Side-chain replacements in a minibinder against phosphoheptose isomerase

The target is bacterial phosphoheptose isomerase.

Target sequence: MKEELAKDPKFLNAMEAAALMLKSCLAEGGTIYACGNGGSACDAMHFTEELVARYKKERPGMRARHFLDPGILTCWANDYDYTSVFERQALTFCSPKDVLLAISTSGESENVLRAVQAAKKLGSKTLGLIGRDGGNLGPACDLALVVPVQETERIQEAHITIIHILCELLES

Starting binder sequence: SSRREEFVRALRRLGMIVTGEDDDDDDVDDYEVSYYEEDGDVYFLARNLNDGGEPVVVLVVLRN

In silico complex, binder last:
């Protein structure tokens, strides 16, 4: 039974489903946006860098941008609050052709959740890289990949691995 | 290597990280990867065939 489920075309593995969402976005001329805090901010920038520049293959740049511009972050956090720093950018840039990649080890990052909610209202698809039990962020994303452990560093190791797998799949 | 092999390798590494076992570059043949679906969510499990332990969930996919 489990082997037959793995061979059923309706049961695509998680990495292929996430890659399909991203490929469809790029094929329609959309942009992949990414956000996160701390190590997850680094992961967001790492992912978009590999898409725009390159990962392994020589190919045209893929439309990807992160929400970590320090001018935007510092201005908005200083003048308003940090909880809406990614929401503001989602409201400014996200459209129905786009995907927002939301990265949070806890699944409880308020500024990430608000960005996902804004992106969904604007018609974007949402993809989560999350940890622990998924938190409030998991149910909010259209698709969420949850690493079910408590240790932040283990979740981050898994997230960078997933990012590399997605890059490989997008270039295939 | 195929996309499935890379996915299985990632699940193996995630499973080893979760269980606290050392990553010694063992072949994927040392681990049985399985999954099940419950209420639209997919649970991926890895089981170490060498120690007879129970499968461990290494990744959960939420489809909303």
């Amino acid at each position: 039974m489990k082997e037959e489920l793995a061979k059923d075309p309706k049961f695509l593995n998680a990495m292929e489903a996430a890659a399909l969402m991203l490929k469809s976005c790029l094929a329609e001329g959309g942009t992949i946006y990414a956000c996160g805090n701390g190590g997850s901010a680094c992961d967001a920038m790492h992912f978009t860098e590999e898409l725009v520049a390159r990962y392994k293959k020589e190919r045209p740049g893929m439309r990807a941008r992160h929400f970590l511009d320090p001018g935007i972050l510092t201005c908005w956090a200083n003048d308003y609050d940090y909880t809406s720093v990614f929401e503001r950018q989602a409201l400014t840039f996200c459209s129905p052709k786009d995907v927002l990649l939301a990265i949070s080890t806890s699944g409880e990052s308020e500024n990430v959740l608000r960005a996902v909610q804004a992106a969904k209202k604007l018609g974007s698809k949402t993809l989560g890289l999350i940890g622990r039990d998924g938190g409030n962020l998991g149910p909010a994303c259209d698709l969420a990949l949850v690493v079910p452990v408590q240790e932040t560093e283990r979740i981050q190791e898994a997230h960078i691995t997933i990012i590399h797998i997605l890059c490989e799949l997008l270039e295939s | 290597s195929s996309r499935r092999e890379e996915f299985v390798r990632a699940l193996r590494r995630l499973g080893m990280i979760v269980t606290g076992e050392d990553d010694d570059d063992d072949d994927v043949d040392d681990y049985e990867v399985s999954y099940y679906e419950e209420d639209g969510d997919v649970y991926f499990l890895a089981r170490n065939l060498n120690d007879g332990g129970e499968p461990v969930v290494v990744l959960v996919v939420l489809r909303n």

All structures and binding outcomes here are computed predictions, not measurements.

The starting binder serves as the template. The first mutant changes its tyrosine 35 to leucine, on the first strand, where the ring rests against target Ala6. It scores below the template, and no reliable binding arrangement emerges. Leucine is shorter and has no hydroxyl, so it may fail to span the gap to this target helix.

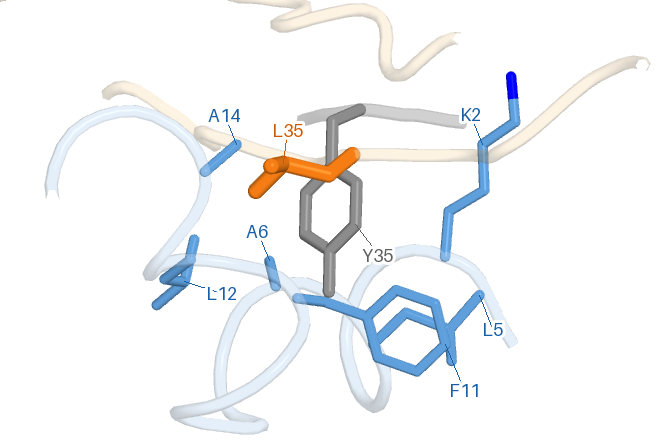
Tyrosine 35 to leucine near target Leu5, Ala6 and Phe11, with the old side chain gray, the new one orange and target residues blue. Throughout, dashed lines are the polar contacts of just the one model drawn; the text counts only contacts that most of the models share.

At the binder's C-terminus, asparagine 64 to isoleucine replaces a residue that hydrogen-bonds to the backbone of target Gly138, Pro139, Cys141 and Asp142. The result is a large predicted loss, with the binder's placement left uncertain. Isoleucine has no side-chain amide, which probably leaves this target loop short of hydrogen-bond partners.

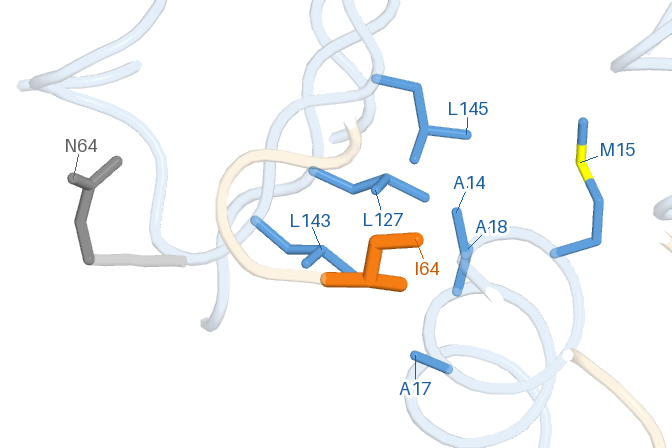
Asparagine 64 to isoleucine, laid onto the template's pose, with target Ala14, Leu143 and Leu145.

The next mutant combines isoleucine 17 to leucine, in the binder's helix, with valine 61 to leucine, on its third strand. Ile17 has no consistent partner, while Val61 touches target Ala14 and Leu145. The pair is predicted to bind much worse and cannot be docked with confidence. Leucine may fit the strand less well than the compact, beta-branched valine, but either replacement could be responsible.

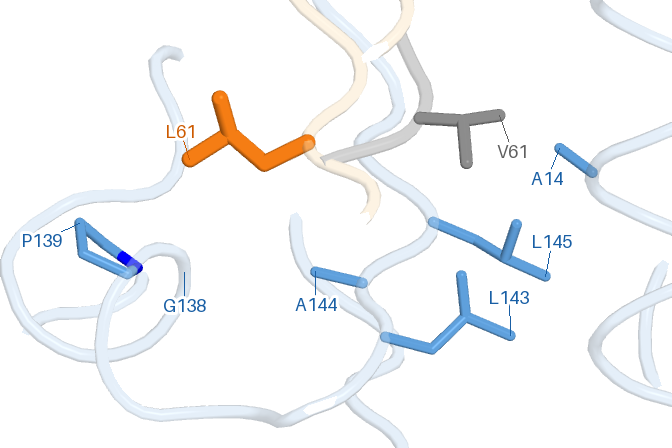
Valine 61 to leucine, with target Ala14, Leu143 and Leu145.

Arginine 4 to leucine, in the helix, comes with valine 60 to arginine, on the third strand. Arg4 makes no regular target contact; Val60 pairs its backbone with target Val146 and touches Pro148. This mutant is superior by the score and becomes the template. Arg60 keeps the backbone pairing and adds a hydrogen bond to the backbone of target Asp133, while Leu4 stays unengaged. Binder Met16 also meets target Arg154, and binder Leu14 leaves Ala158. Arginine's long polar reach is a plausible cause, though neither replacement is tested alone.

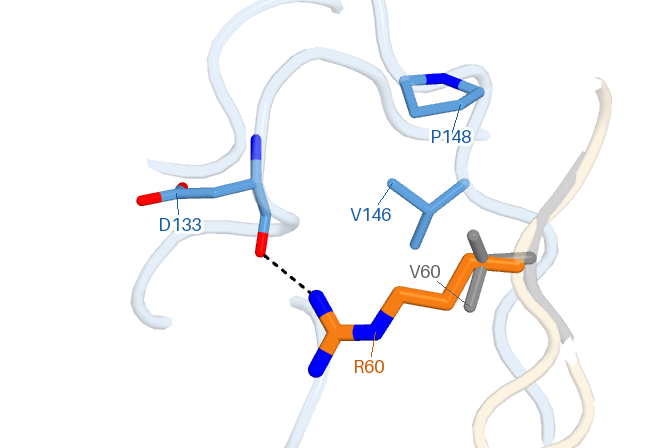
Valine 60 to arginine, with target Asp133, Val146 and Pro148.

Aspartate 39 to glycine alters a binder loop residue with no target partner. It is paired with leucine 62 to isoleucine, at a third-strand position that touches target Gly138, Ala144 and Val146 and shares a backbone hydrogen bond with Ala144. Predicted binding is about the same, so the template stays. Ile62 keeps all these contacts and Gly39 makes none, while binder Tyr35 picks up target Asp8. The two isomers seem to cover this surface equally well.

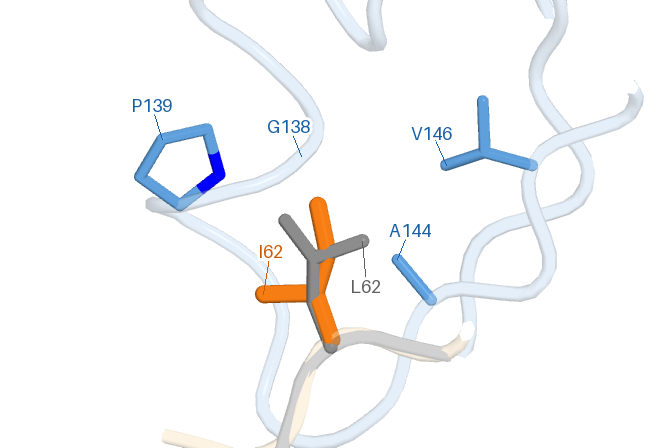
Leucine 62 to isoleucine, with target Gly138, Ala144 and Val146.

Leucine 59 to tyrosine and arginine 60 to phenylalanine put neighboring rings on the third strand. Leu59 lies against target Leu145, and Arg60 bonds to the backbone of target Asp133 and Val146. Together they are predicted to destabilize the complex severely, and no dependable pose is found. Phenylalanine cannot make the side-chain bond to Asp133, and tyrosine may crowd Leu145; their effects cannot be separated.

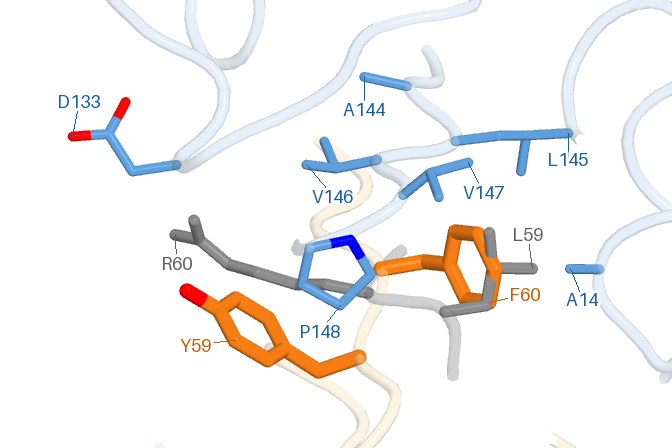
Leucine 59 to tyrosine and arginine 60 to phenylalanine, laid onto the template's pose, with target Asp133, Leu145 and Val146.

In the helix, phenylalanine 7 to leucine is joined by valine 8 to threonine. Phe7 sits among target Met15, Ala158, Thr161, Ile162 and Ile165, whereas Val8 has no lasting contact. The mutant scores above the template and replaces it. The binder repositions, bringing Leu7 against target Val147, Val149 and Ala158, with Thr8 just brushing Glu157 and Thr161. Binder Leu4 reaches target Arg154 and binder Leu14 reaches Phe11, while binder Arg3 gives up its salt bridge to target Glu168. The helix may find a better seat, but the credit belongs to the pair.

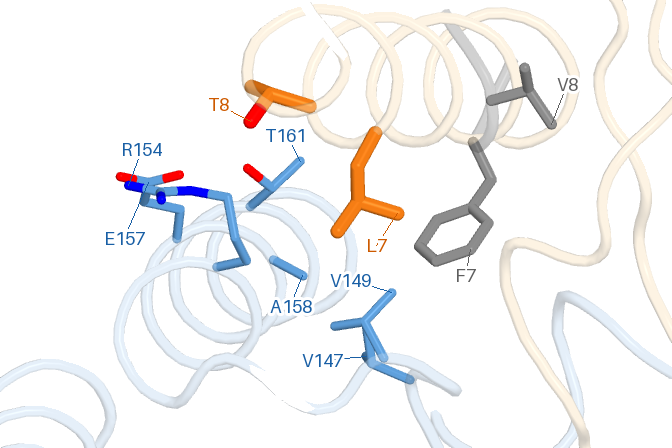
Phenylalanine 7 to leucine and valine 8 to threonine, with the old binder laid onto the new pose near target Val147, Val149, Ala158 and Thr161.

Isoleucine 17 to lysine puts a charge on a helix position that now touches target Leu5, Ala6 and Phe11. The mutant scores level with the template and is not kept. The binder moves again: Lys17 lies along target Thr161, binder Arg3 forms a salt bridge with target Glu16, and binder Leu4 and Leu7 part from target Arg154 and Val147, respectively. The contacts gained and lost may roughly cancel.

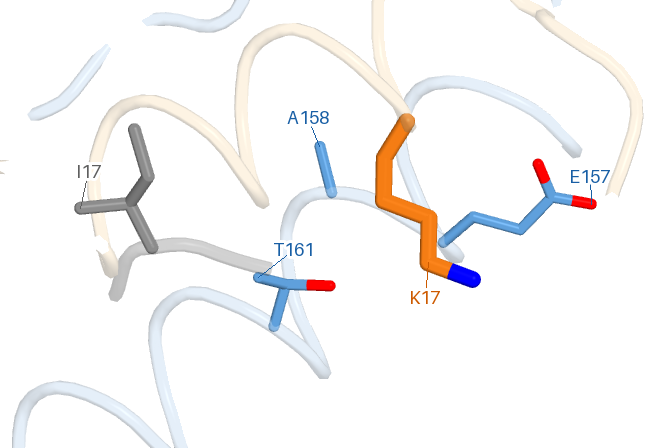
Isoleucine 17 to lysine, with the old binder laid onto the new pose near target Glu157, Ala158 and Thr161.

Valine 18 to isoleucine adds a carbon to a helix residue that touches target Phe11, Met15, Glu16 and Leu169. It brings a predicted gain and is carried forward. The binder settles differently, with Ile18 on target Val149, binder Arg3 salt-bridged to target Glu16 and binder Leu4 moved from target Arg154 to Ala6. The Lys17 mutant forms the same bridge without a predicted gain, so isoleucine's nonpolar fit against Val149 may be the more important feature.

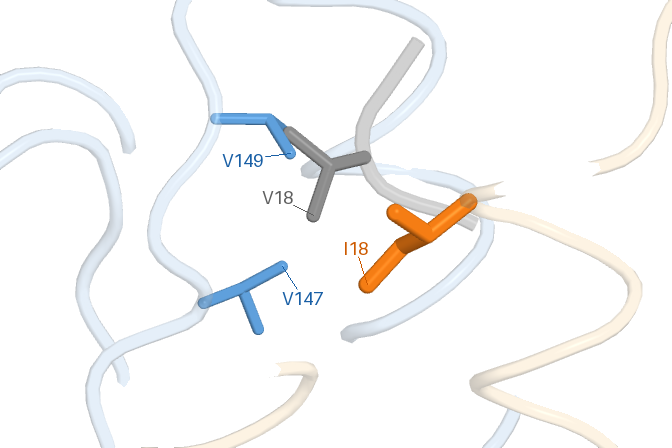
Valine 18 to isoleucine, with the old binder laid onto the new pose near target Val147 and Val149.

Alanine 10 to serine, in the helix, is tried with valine 58 to phenylalanine, on the third strand. Ala10 touches target Ile165, and Val58 only grazes target Val146, Val147 and Pro148. The score hardly moves, and the template is retained. Both new residues keep their predecessors' contacts, though binder Ile18 gains some and Leu4 and Leu7 lose some. Serine is presumably small enough to fit, and the ring seems too peripheral to add much.

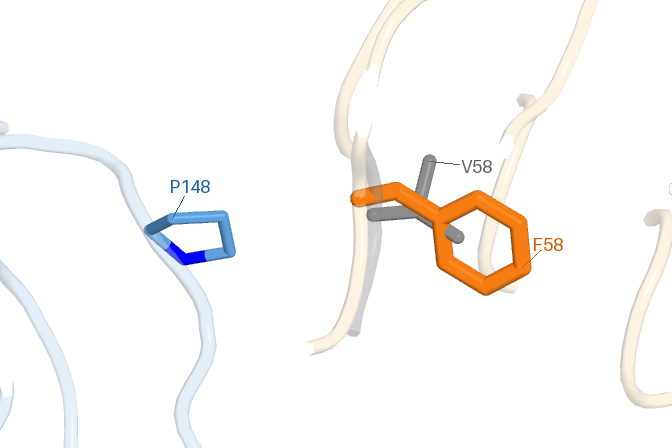
Valine 58 to phenylalanine beside target Pro148.

Arginine 12 to tyrosine removes a positive charge on the binder's helix that lies near another, target Lys2. The mutant is inferior by the score. Tyr12 finds no regular partner, the salt bridge from binder Glu37 to target Lys10 disappears, and binder Arg63 loses its bond to the backbone of target Asn13. Those losses may outweigh any relief of repulsion, although the contacts do not show why they occur.

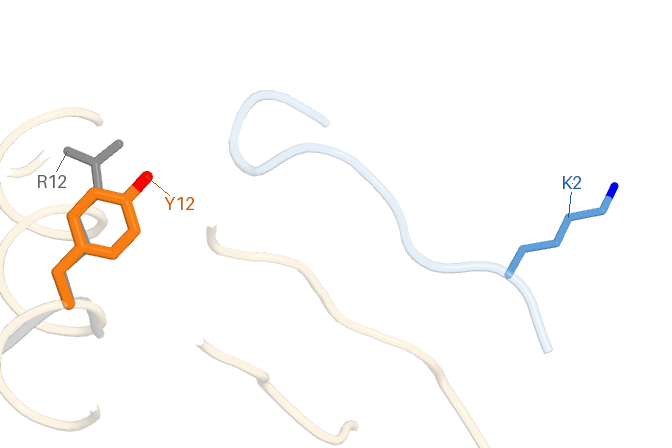
Arginine 12 to tyrosine beside target Lys2.

On the first strand, glutamate 32 to tyrosine replaces an acidic residue that touches target Met1. The mutant is predicted to bind far worse. Tyr32 meets target Lys2 and the binder swings toward its earlier seat, with its Leu4 back on target Arg154 and its Arg3 parted from Glu16. A negative charge may suit the target's N-terminus better than a bulky ring does.

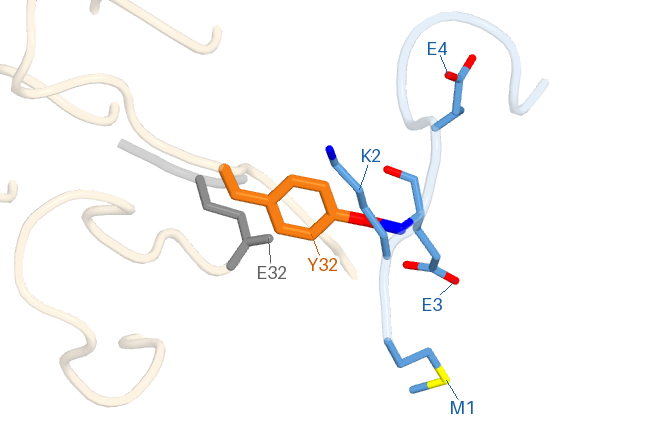
Glutamate 32 to tyrosine, with target Met1, Lys2, Glu3 and Glu4.

Valine 57 to alanine trims a third-strand side chain resting on target Pro148. Predicted binding is essentially unchanged, and valine stays. Ala57 makes only glancing contact with the proline, which suggests that close packing here contributes little.

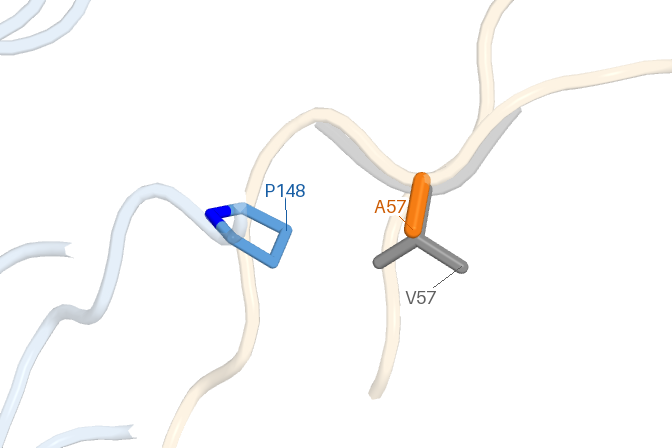
Valine 57 to alanine beside target Pro148.

Leucine 7 to valine shortens a helix residue that, in this template, lies against target Met15, Glu16 and Leu169. It scores far below the template. The binder changes position, leaving Val7 only loosely near target Val147, Val149 and Ala158 and breaking the bridge from binder Arg3 to target Glu16. Valine probably lacks the reach of leucine or the original phenylalanine, and its beta branch is less suited to a helix.

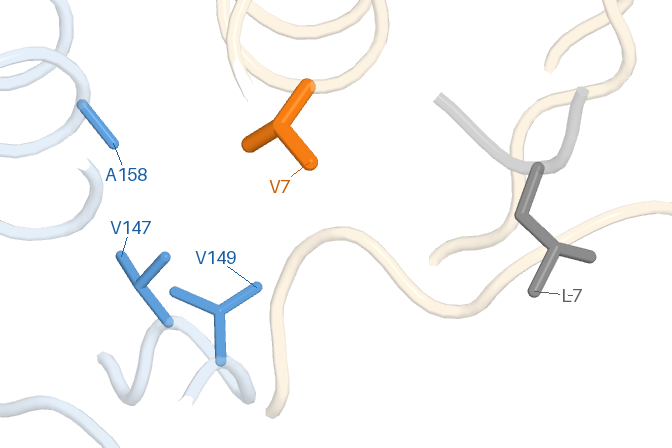
Leucine 7 to valine, with the old binder laid onto the new pose near target Val147, Val149 and Ala158.

Threonine 8 to serine accompanies valine 61 to proline. In the helix, Thr8 skims target Phe11 and Met15; on the third strand, Val61 touches target Leu145. A large predicted loss follows, with no trustworthy model of the complex. Proline is the likelier cause, since it lacks a backbone NH and could distort the strand that pairs with the target, but serine's share is unknown.

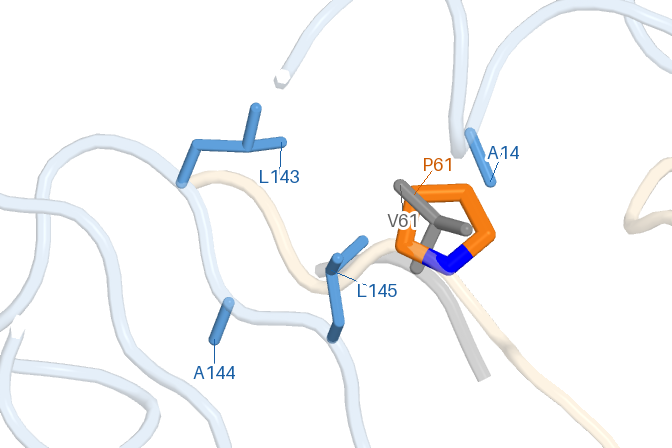
Valine 61 to proline, with target Ala14, Ala144 and Leu145.

Arginine 63 to glutamate reverses the charge of a third-strand residue that hydrogen-bonds to both the side chain and the backbone of target Asn13. The replacement is predicted to destabilize the complex. Glu63 instead touches target Leu143, and the binder slips, losing the bridge between its Arg3 and target Glu16. Glutamate cannot donate hydrogen bonds as arginine does, and it may also be repelled by target Asp142.

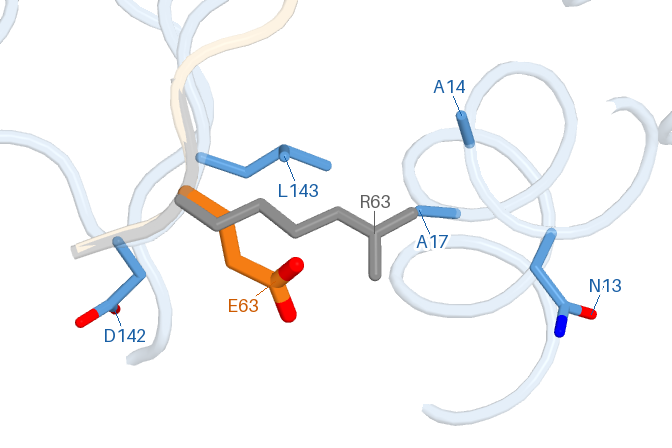
Arginine 63 to glutamate, with target Asn13, Asp142 and Leu143.

Glutamate 6 to phenylalanine replaces a helix residue that sits against target Glu168, one negative charge beside another. The mutant is predicted to bind better and becomes the template. Phe6 lies across target Ile165, Glu168 and Leu169, and binder Ile17 gains Thr161, although binder Glu32 leaves target Met1 and binder Arg63 loses a bond to Asn13. The ring likely helps both by removing repulsion and by covering nonpolar surface.

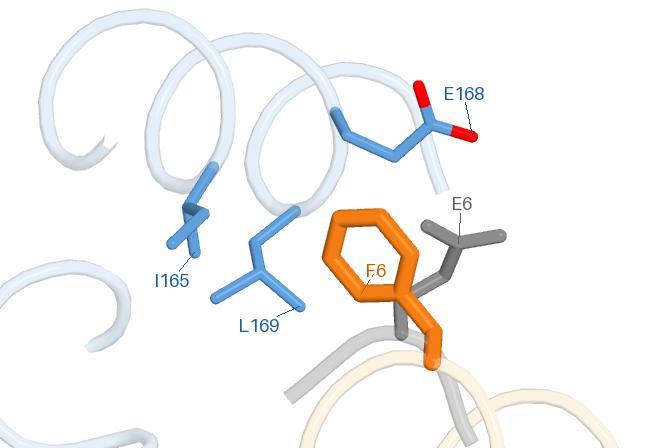
Glutamate 6 to phenylalanine, with target Ile165, Glu168 and Leu169.

Leucine 62 to isoleucine is now tested alone, with Leu62 still touching target Gly138, Ala144 and Val146. The mutant ties with the template, and leucine remains. Ile62 preserves those contacts and the backbone bond to Ala144, again suggesting that either isomer fits.

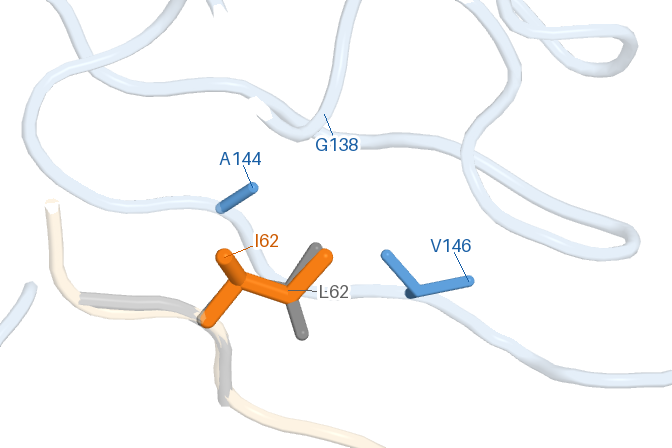
Leucine 62 to isoleucine, with target Gly138, Ala144 and Val146.

The best design is therefore the Phe6 mutant, which also carries Leu4, Leu7, Thr8, Ile18 and Arg60. It scores far above the starting binder, and its interface is predicted with confidence.

Final binder sequence: SSRLEFLTRALRRLGMIITGEDDDDDDVDDYEVSYYEEDGDVYFLARNLNDGGEPVVVLRVLRN

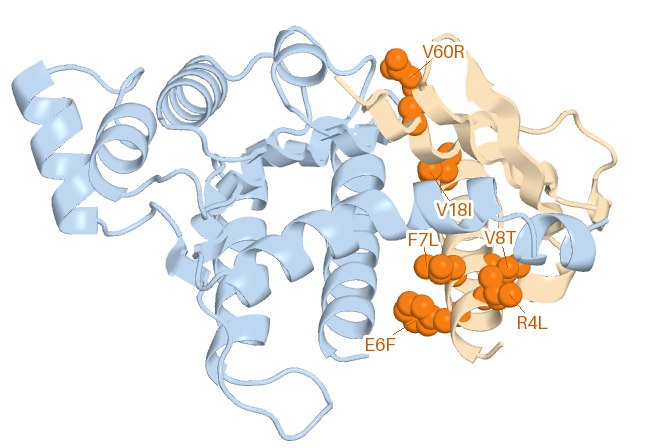
The final complex, with the target pale blue, the binder pale orange and side chains that differ from the start as orange spheres.

For this target, the predictions favor a binder strand paired by its backbone with target Ala144 and Val146. Along it, they favor binder Arg60 reaching target Asp133, aliphatic Leu59 and Val61 over target Leu145, leucine or isoleucine at 62, arginine over glutamate at 63, and Asn64 bonding to the loop around target Pro139. Binder positions 57 and 58 appear tolerant.

On the binder's helix, the predictions favor nonpolar side chains with enough reach: Phe6 over target Ile165 and Leu169, Leu7 against target Met15 and Leu169, and Ile18 against target Val147 and Val149. Binder Tyr35 covers the target's N-terminal region, and binder Arg3 and Glu37 form salt bridges with target Glu16 and Lys10, respectively.

They disfavor an acid facing target Glu168 and, in the binder, valine at 7, leucine at 35, isoleucine at 64, and tyrosine at 12 or 32. Rings at 59 and 60 and leucine or proline at 61 also look risky, though each is tested only alongside another replacement.